User: The target is a DUF6881 domain-containing protein from Caulobacteraceae.

Target sequence: MRYVRARWPELEVPEGQPLWLLYELDDAADAVTRSVDLFPDGSVARNSIEIEERNGTPCPSLIDLSLAEGFADADLIEISSAEFEAAWAKGMDRPFWSAG

Starting nanobody, numbered sequentially along the chain: QVQLVESGGGSVQAGGSLRLSCAASGRTFSRFLMAWFRQAPGKERENVAVITARGRRIYYAESVKGRFTISRDNAKNTVYLQMNSLKPEDTAVYYCAAIDEIDLKPTYNIKFAYWGQGTQVTVSS

The two are predicted to dock like this:
Amino acid sequence: MRYVRARWPELEVPEGQPLWLLYELDDAADAVTRSVDLFPDGSVARNSIEIEERNGTPCPSLIDLSLAEGFADADLIEISSAEFEAAWAKGMDRPFWSAG
Amino acid sequence: QVQLVESGGGSVQAGGSLRLSCAASGRTFSRFLMAWFRQAPGKERENVAVITARGRRIYYAESVKGRFTISRDNAKNTVYLQMNSLKPEDTAVYYCAAIDEIDLKPTYNIKFAYWGQGTQVTVSS
């Protein structure tokens, strides 16, 4: 597993969007397996494949692109597993939501 | 820009089957989260099924689980809805919808960017 973070790409973060996005990457599966969103107000949200499947509705915060496509233009900063797990532990599961 | 064109609608007796297709034009189909929606007369449009860009996650509305199967063929830029064991309550206009997964926001609502014109499905008793 690799752990990375990316900042929201624009200087101003739009309302309702995170300042930092943290990802757990599985290179063997070519996939994101967990994510943590760090919001400007200090709130923390998390998602995983298990969280999506348990809730029974699509939750696209775990994108299903190849790592090359999904992060082609992202400035990824490597982080430790410990940093990721600390943020994960603070995260609240994303609210259940629908595709529209 | 992306254009979506549904086909395969028609009339069928209860218990029958239909297969809907949605052909996408434009680039980036392999990055799209694809969905089927339906709208019966006098009702709100509802999600029927969702498939992610590589097809690794699939969701069905409870009313269609076990009867409908969503699939995709990224080489043909096409998403399918196999509808089996059809019931009169499945009668609706069926719409294909898409969003580029790179454009998904970490907010809690999906706003599909592209919609087809719809195809009518009629199930008689």
């Amino acid at each position: 597993m690799r752990y990375v973070r990316a900042r929201w790409p624009e200087l101003e973060v739009p309302e309702g969007q995170p300042l930092w996005l943290l990802y757990e990457l599985d290179d063997a599966a070519d996939a994101v397996t967990r994510s943590v969103d760090l919001f400007p107000d200090g709130s923390v949200a998390r998602n995983s494949i298990e969280i999506e499947e348990r809730n029974g509705t699509p939750c696209p915060s775990l994108i299903d692109l190849s790592l090359a496509e999904g992060f082609a233009d992202a400035d990824l900063i490597e982080i430790s597993s410990a940093e990721f797990e600390a943020a994960w532990a603070k995260g609240m599961d994303r609210p259940f939501w629908s595709a529209g | 820009q992306v254009q979506l064109v549904e086909s395969g609608g028609g009339s069928v007796q209860a218990g029958g089957s239909l297969r809907l297709s949605c052909a996408a034009s434009g680039r980036t189909f392999s990055r799209f989260l694809m969905a089927w929606f339906r709208q019966a007369p006098g009702k709100e449009r509802e999600n029927v099924a969702v498939i992610t860009a590589r097809g690794r996650r699939i969701y069905y509305a409870e009313s269609v689980k076990g009867r409908f199967t969503i699939s995709r063929d990224n080489a043909k830029n096409t998403v399918y809805l196999q509808m089996n064991s059809l019931k009169p309550e499945d009668t609706a206009v069926y719409y294909c919808a898409a969003i580029d997964e790179i454009d998904l926001k970490p907010t809690y609502n999906i706003k599909f960017a592209y919609w087809g014109q719809g195809t009518q499905v009629t199930v008689s008793s």

Advisor: All structures and binding changes here are computed, coming from a model's assessment of each variant's interface and not from measurement.

User: The first step changes the binder's arginine 57 to tryptophan and lysine 105 to serine. Arg57, in CDR2, forms a salt bridge with target Glu52 and a hydrogen bond to the Leu62 backbone. Lys105, in CDR3, rests against target Trp8 and Gln17. What happens?

Advisor: The pair is expected to reduce affinity, so the starting design remains the running best. The model cannot place this variant reliably. Losing the salt bridge may matter, but the two replacements cannot be judged separately.

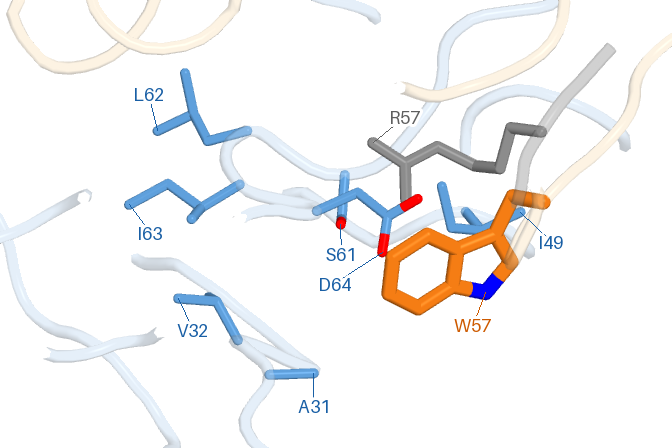
Arginine 57 to tryptophan near target Ile49, Leu62 and Asp64, with old side chains gray, new ones orange and target residues blue. In every panel, a dashed line is a polar contact in that particular model; a bond that most other predictions lack is treated as absent in the text.

User: What about proline 106 to threonine with threonine 107 to proline, in CDR3? Pro106 lies against target Pro18, while Thr107 only grazes target Gly16, Gln17 and Arg94.

Advisor: The predicted effect is positive, and both replacements are carried forward. Thr106 meets target Trp8, and Pro107 meets target Phe96. Binder Leu104 gains contact with target Trp97, while binder Lys105 reaches target Ile63 and the Gly70 backbone. Proline restricts the backbone, so moving it probably reshapes the loop and repositions its neighbors.

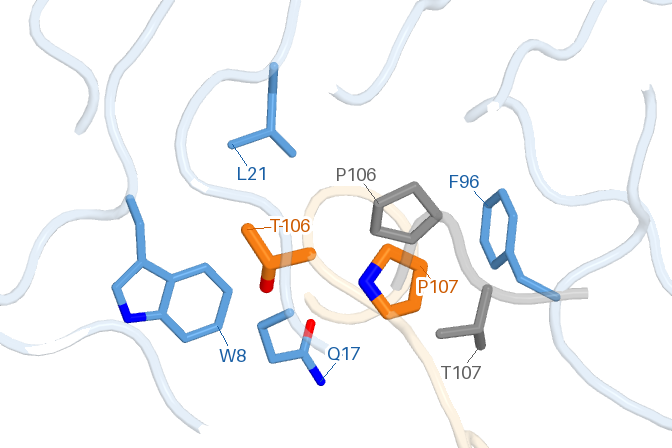
Proline 106 to threonine and threonine 107 to proline near target Trp8, Gln17 and Phe96, with the old binder laid onto the new pose.

User: Next come valine 50 to threonine and tyrosine 59 to glutamine, in CDR2. Both old residues now touch target Pro60, and Tyr59 hydrogen-bonds to target Glu52.

Advisor: This variant is less likely to bind, by the model, and is dropped. Thr50 only brushes target Pro58 and Ala99. Gln59 contacts target Pro58 and bonds to the Thr57 backbone, which apparently does not make up for losing the Pro60 packing and the Glu52 bond.

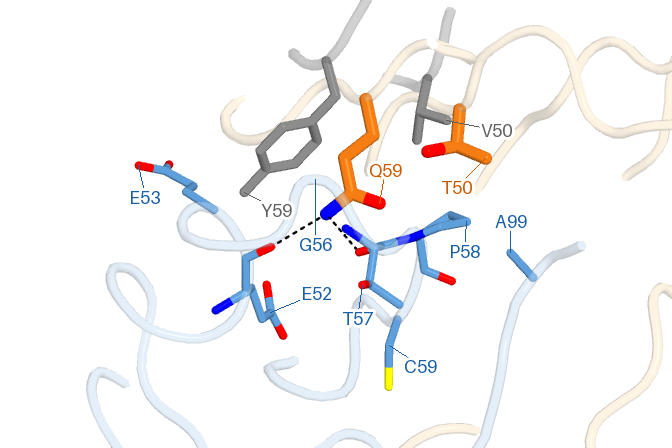
Valine 50 to threonine and tyrosine 59 to glutamine near target Glu52, Thr57, Pro58 and Ala99.

User: And lysine 105 to leucine alone? In the running best, Lys105 lies against target Ile63, Gly70 and Phe71, with hydrogen bonds to Tyr23 and the Gly70 backbone.

Advisor: Leucine is predicted to boost binding and joins the running best. The hydrogen bonds go, but Leu105 nestles among target Tyr23, Ile63, Gly70 and Phe71. This patch is largely hydrophobic, so a compact nonpolar side chain probably suits it better than one whose charge prefers water.

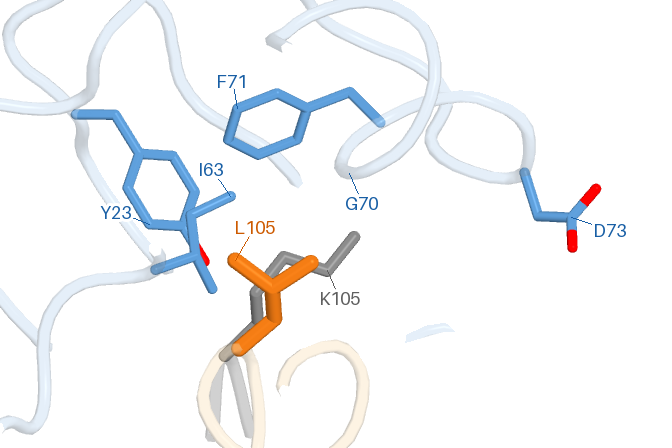
Lysine 105 to leucine near target Tyr23, Ile63, Gly70 and Phe71.

User: Now tyrosine 59 to phenylalanine, with isoleucine 102 to glutamate in CDR3. Tyr59 bonds to target Glu52 and touches Glu53, Pro58 and Pro60. Ile102 sits against target Leu65 and Gly70.

Advisor: Together they are expected to reduce affinity, and neither is kept. Phe59 still touches both prolines and Glu52 but has no hydroxyl for the bond. Glu102 gives up the packing and brings negative charge near target Asp73, while binder Arg57 loses contact with target Ile49. Either replacement could be responsible.

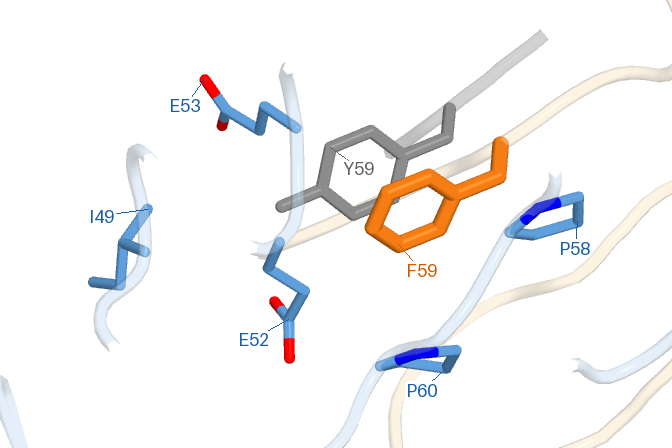
Tyrosine 59 to phenylalanine near target Glu52, Glu53, Pro58 and Pro60.

User: How does leucine 105 to tryptophan fare? Leu105 occupies the patch formed by target Tyr23, Ile63, Gly70 and Phe71.

Advisor: It is predicted to diminish binding sharply, so leucine stays. Trp105 retains those neighbors, adds target Val32 and bonds to the Gly70 backbone, yet binder Glu101 ends up near the like charge of target Asp64. The large ring may fit only by disturbing the surrounding interface.

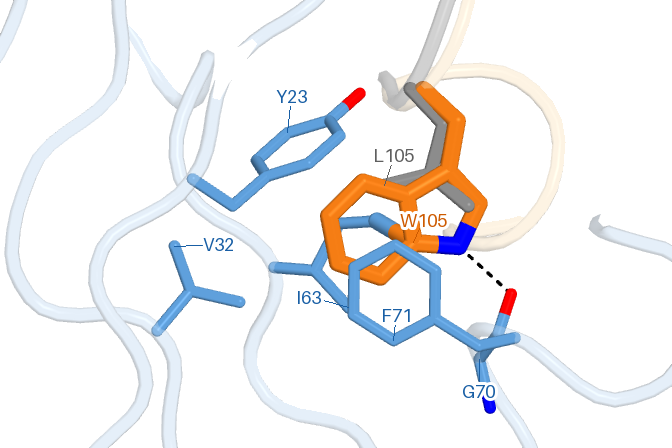
Leucine 105 to tryptophan near target Tyr23, Val32, Ile63 and Phe71.

User: What of lysine 111 to glutamate? This CDR3 lysine has no consistent contact with the target.

Advisor: The predicted effect is neutral, and the running best stands. Glu111 makes no lasting contact either, which probably explains why reversing the charge matters so little.

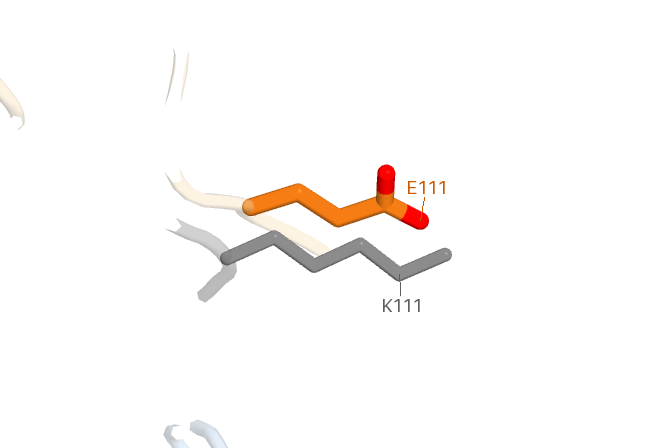
Lysine 111 to glutamate, with no target residue close enough to be drawn.

User: The next step pairs leucine 33 to isoleucine, in CDR1, with isoleucine 102 to serine. Leu33 touches target Pro60, and Ile102 touches target Leu65 and Gly70.

Advisor: This design is much less likely to bind, by the model, and is discarded. Ile33 keeps target Pro60 and adds Trp97, but Ser102 hardly reaches its former partners. Binder Arg31 also loses target Glu69, and binder Tyr59 loses its bond to target Glu52. Reduced hydrophobic cover over Leu65 is a plausible cause, though it is not isolated.

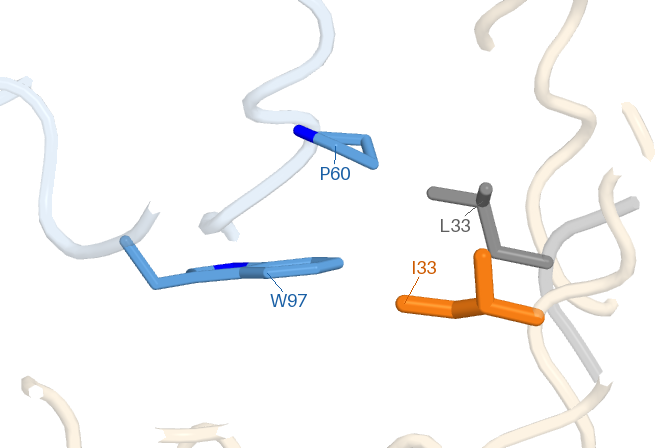
Leucine 33 to isoleucine near target Pro60 and Trp97.

User: What about arginine 31 to glutamine and leucine 105 to arginine? Arg31, in CDR1, lies against target Leu65 and Glu69, and Leu105 is in its hydrophobic patch.

Advisor: The predicted effect is negative, so both are left behind. Gln31 merely skims target Leu65. Arg105 keeps target Ile63 and Phe71, bonds to the Gly70 backbone and forms a salt bridge with Asp73, but leaves Tyr23. The new polar contacts seem not to repay the packing lost at the two positions.

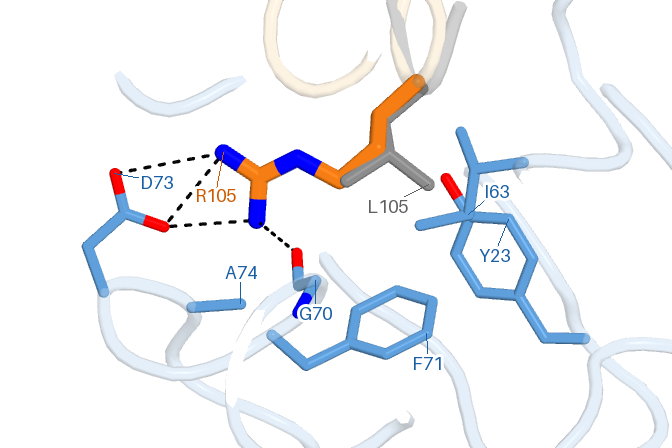
Leucine 105 to arginine near target Tyr23, Ile63, Phe71 and Asp73.

User: Next are alanine 53 to glutamine, in CDR2, and glutamate 101 to tryptophan, in CDR3. Ala53 lightly touches target Asp64 and Leu65. Glu101 lies along target Ile63, Asp64 and Leu65 and bonds to the Asp64 backbone.

Advisor: They are expected to reduce affinity greatly and are not adopted. Gln53 contacts target Asp64 and Leu65, with a backbone hydrogen bond to Asp64, but Trp101 retains only Leu65. Binder Arg31 loses both its partners, and binder Arg54 loses a bond to the Asp64 backbone. Two larger side chains may crowd this target loop.

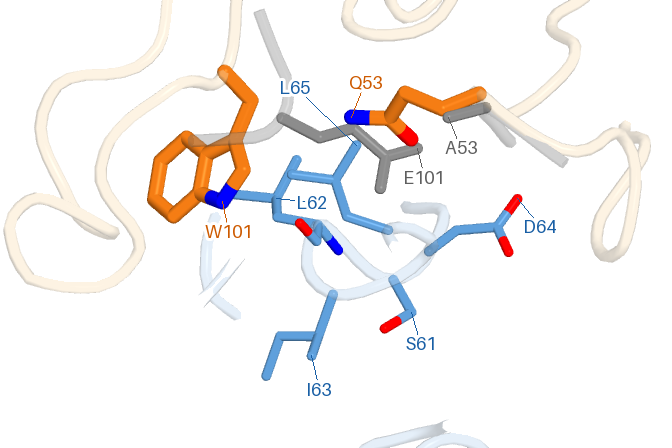
Alanine 53 to glutamine and glutamate 101 to tryptophan near target Ile63, Asp64 and Leu65.

User: And arginine 56 to valine with proline 107 to asparagine? Arg56, in CDR2, forms a salt bridge with target Asp64 and bonds to the backbone of Ala29 and Asp30. Pro107 now only grazes target Gln17.

Advisor: The predicted effect is strongly negative, and the running best is unchanged. Val56 keeps its packing and backbone bond with target Asp64 but cannot make arginine's other links, while Asn107 touches target Trp8. Binder Arg54 trades target Asp30 for a salt bridge with Glu69. The arginine network probably unravels, although removing the proline may also loosen CDR3.

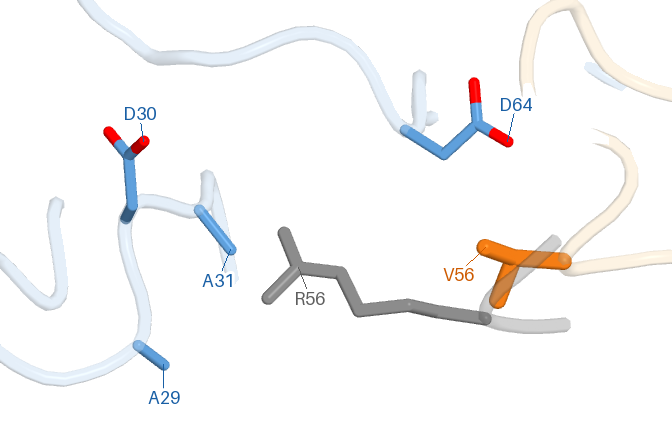
Arginine 56 to valine near target Ala29, Asp30 and Asp64.

User: What follows from glycine 55 to proline and arginine 56 to threonine? Both CDR2 residues bond to target Asp64 through their backbones, and Arg56 adds its salt bridge and its bonds to target Ala29 and Asp30.

Advisor: Binding is predicted to diminish greatly, and the pair is dropped. No dependable structure of the complex emerges. Proline lacks a backbone hydrogen to donate and threonine lacks the charge, so both could weaken the hold on Asp64.

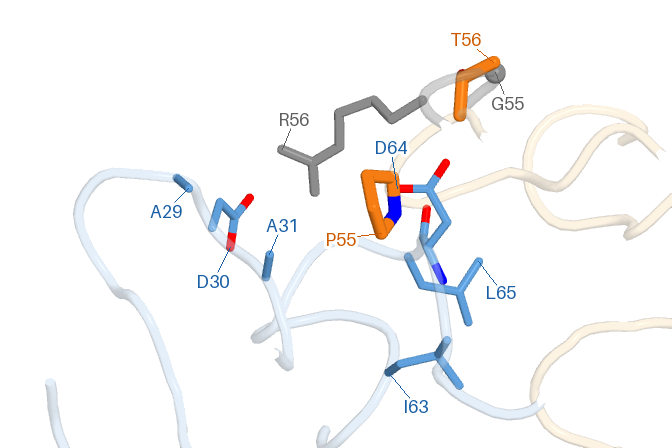
Glycine 55 to proline and arginine 56 to threonine near target Asp30 and Asp64, with the variant laid onto the earlier design's pose.

User: Now glycine 55 to tyrosine with leucine 104 to glycine. Gly55 has that backbone bond to target Asp64, and Leu104, in CDR3, now just skims the target from Pro60 to Ile63.

Advisor: By the model, this variant is far less likely to bind, so it is set aside. Its placement is too uncertain to assign contacts. The CDR2 turn may need glycine's small size and backbone freedom, but a glycine at 104 could also make CDR3 too flexible.

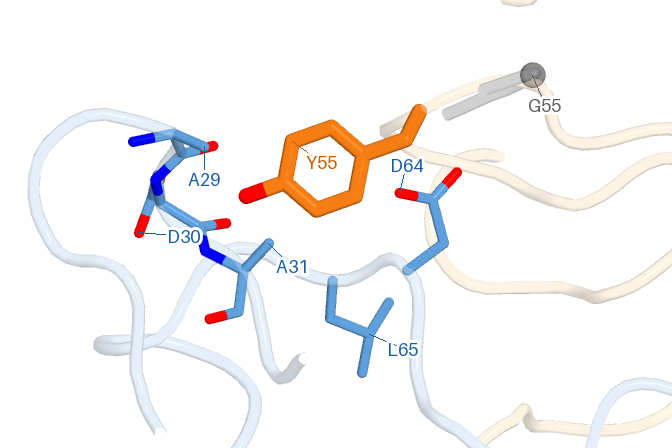
Glycine 55 to tyrosine near target Asp30, Asp64 and Leu65, with the variant laid onto the earlier design's pose.

User: How about glutamate 101 to tryptophan with leucine 105 to tryptophan? Glu101 runs along target Ile63 to Leu65, and Leu105 contacts target Tyr23, Ile63, Gly70 and Phe71.

Advisor: The combination is expected to reduce affinity substantially and is not kept. The binder shifts, leaving Trp101 without a stable partner and moving Trp105 to target Ala6, Trp8, Pro9 and Leu21. Binder Leu104 takes over target Tyr23 and Phe71, while binder Arg31 loses its contacts and Arg54 its salt bridge with target Asp30. The original arrangement seems unable to accommodate both rings.

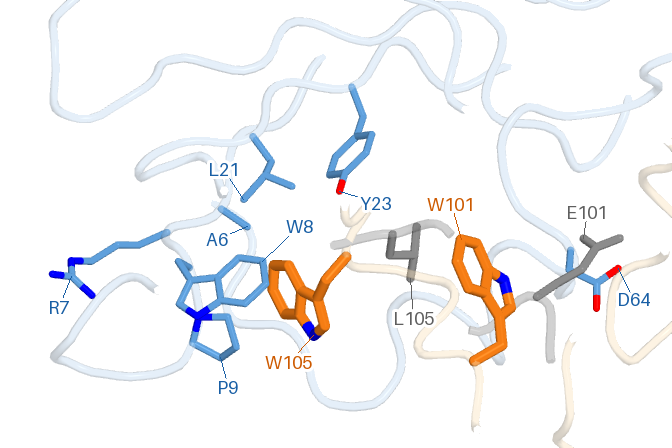
Glutamate 101 to tryptophan and leucine 105 to tryptophan, with target Trp8, Leu21, Tyr23 and Asp64.

User: What does leucine 104 to arginine do alone? Leu104 has only faint contact with target Pro60, Ser61, Leu62 and Ile63.

Advisor: It is predicted to diminish binding steeply, so Leu104 remains. Arg104 bonds to the backbone of target Ser61 and Leu62. However, binder Arg31 loses target Glu69, binder Leu33 loses target Pro60, and binder Arg54 loses a bond to the target's Asp64 backbone. Accommodating a charge here may pull the other loops out of place.

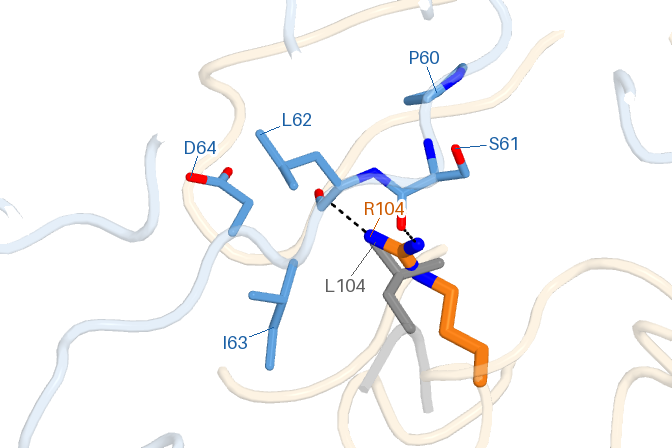
Leucine 104 to arginine near target Ser61, Leu62 and Ile63.

User: And leucine 104 to tyrosine, starting from the same faint contacts?

Advisor: Expected affinity is about the same, and the running best stands. Tyr104 lies against target Pro60 through Ile63 and reaches Trp97. Meanwhile, binder Ile102, Leu105 and Tyr108 lose target Leu65, Ile63 and Pro18, respectively. An uncharged ring appears tolerated, with gains and losses roughly canceling.

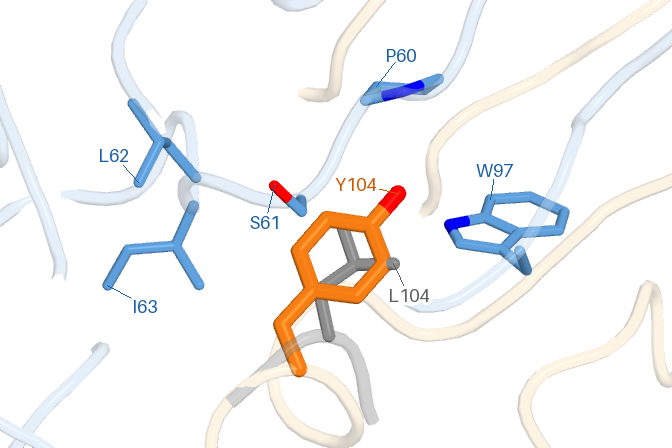
Leucine 104 to tyrosine near target Pro60, Ile63 and Trp97.

User: What about isoleucine 110 to tryptophan? This CDR3 isoleucine rests on target Trp97.

Advisor: The predicted effect is negative, and isoleucine is retained. Trp110 still touches target Trp97, as binder Leu33 and Val50 now do too. But Leu33 leaves target Pro60, binder Arg54 stops packing against target Leu65, and binder Arg57 loses its salt bridge with target Glu52. The added bulk probably favors Trp97 at the expense of these contacts.

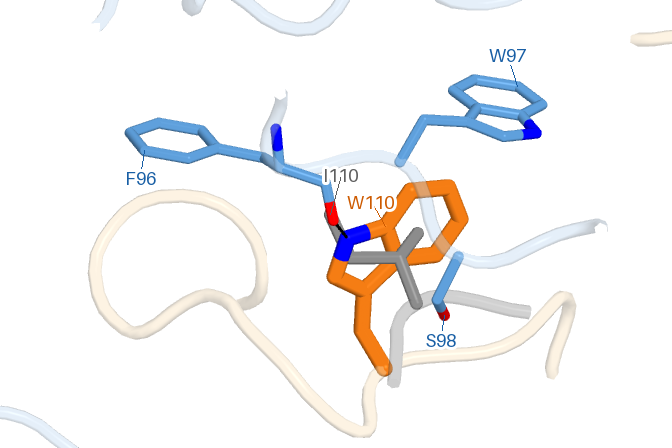
Isoleucine 110 to tryptophan near target Phe96, Trp97 and Ser98.

User: And arginine 54 to valine? Arg54, in CDR2, forms salt bridges with target Asp30 and Asp64, bonds to the backbone of both and of Leu65, and lies against Asp64 and Leu65.

Advisor: This replacement is expected to reduce affinity heavily and is not carried forward. Val54 keeps only packing and a backbone bond with target Asp64. Binder Arg56 also loses its links to target Ala29 and the Asp64 charge, and binder Glu101 sits near that charge. Arg54 therefore seems to organize its neighbors as well as pairing with both aspartates.

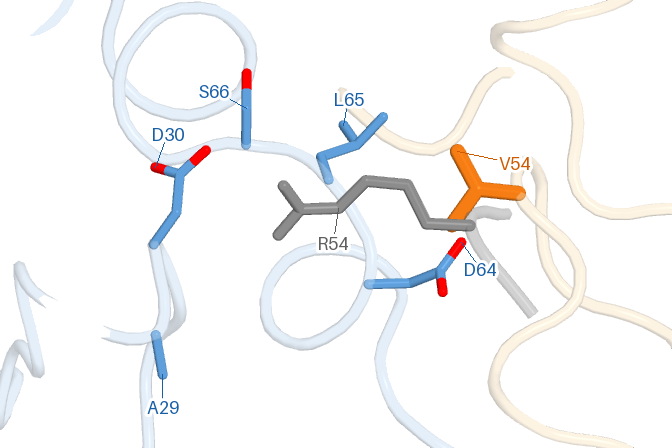
Arginine 54 to valine near target Asp30, Asp64 and Leu65.

User: Which design is best overall?

Advisor: It is the one carrying lysine 105 to leucine, proline 106 to threonine and threonine 107 to proline. By the model, it is far more likely to bind than the starting nanobody, though confidence in its predicted interface is only moderate.

Final sequence: QVQLVESGGGSVQAGGSLRLSCAASGRTFSRFLMAWFRQAPGKERENVAVITARGRRIYYAESVKGRFTISRDNAKNTVYLQMNSLKPEDTAVYYCAAIDEIDLLTPYNIKFAYWGQGTQVTVSS

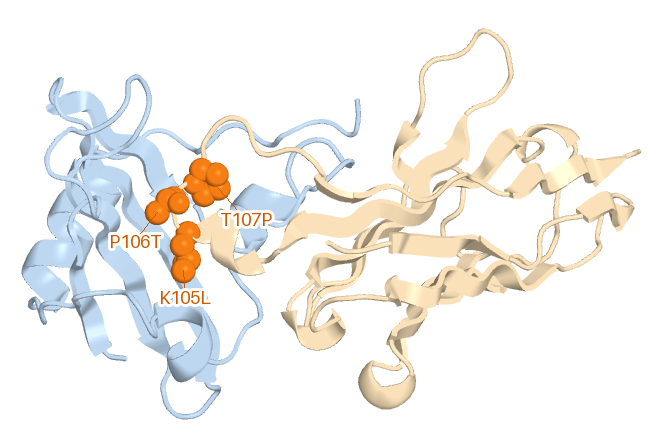
The whole final complex, with the target pale blue, the binder pale orange and side chains that differ from the start as orange spheres.

User: What does this target want from a binder?

Advisor: The predictions favor a positively charged CDR2 around the target's Asp64. Binder Arg54 has the clearest support, bridging to target Asp30 and Asp64, while binder Thr52, Gly55 and Arg56 add hydrogen bonds to Asp64. Binder Arg57 and Tyr59 hold target Glu52, and binder Arg31 and Glu101 flank target Leu65. Apart from Arg54, these preferences rest on contacts or paired replacements.

In CDR3, the predictions favor medium-sized hydrophobic side chains: Leu105 in the target's Tyr23, Ile63 and Phe71 patch, Ile110 on target Trp97 and, less certainly, Ile102 on target Leu65. Thr106 and Pro107 are favored as a pair. Binder position 104 accepts leucine or tyrosine, and 111 accepts either charge.

They disfavor removing the CDR2 arginines, placing a positive charge at binder position 104 or 105, and putting tryptophan at 105, 110 or probably 101. Extra contacts at one position tend not to help predicted binding when they disturb the network around target Asp64.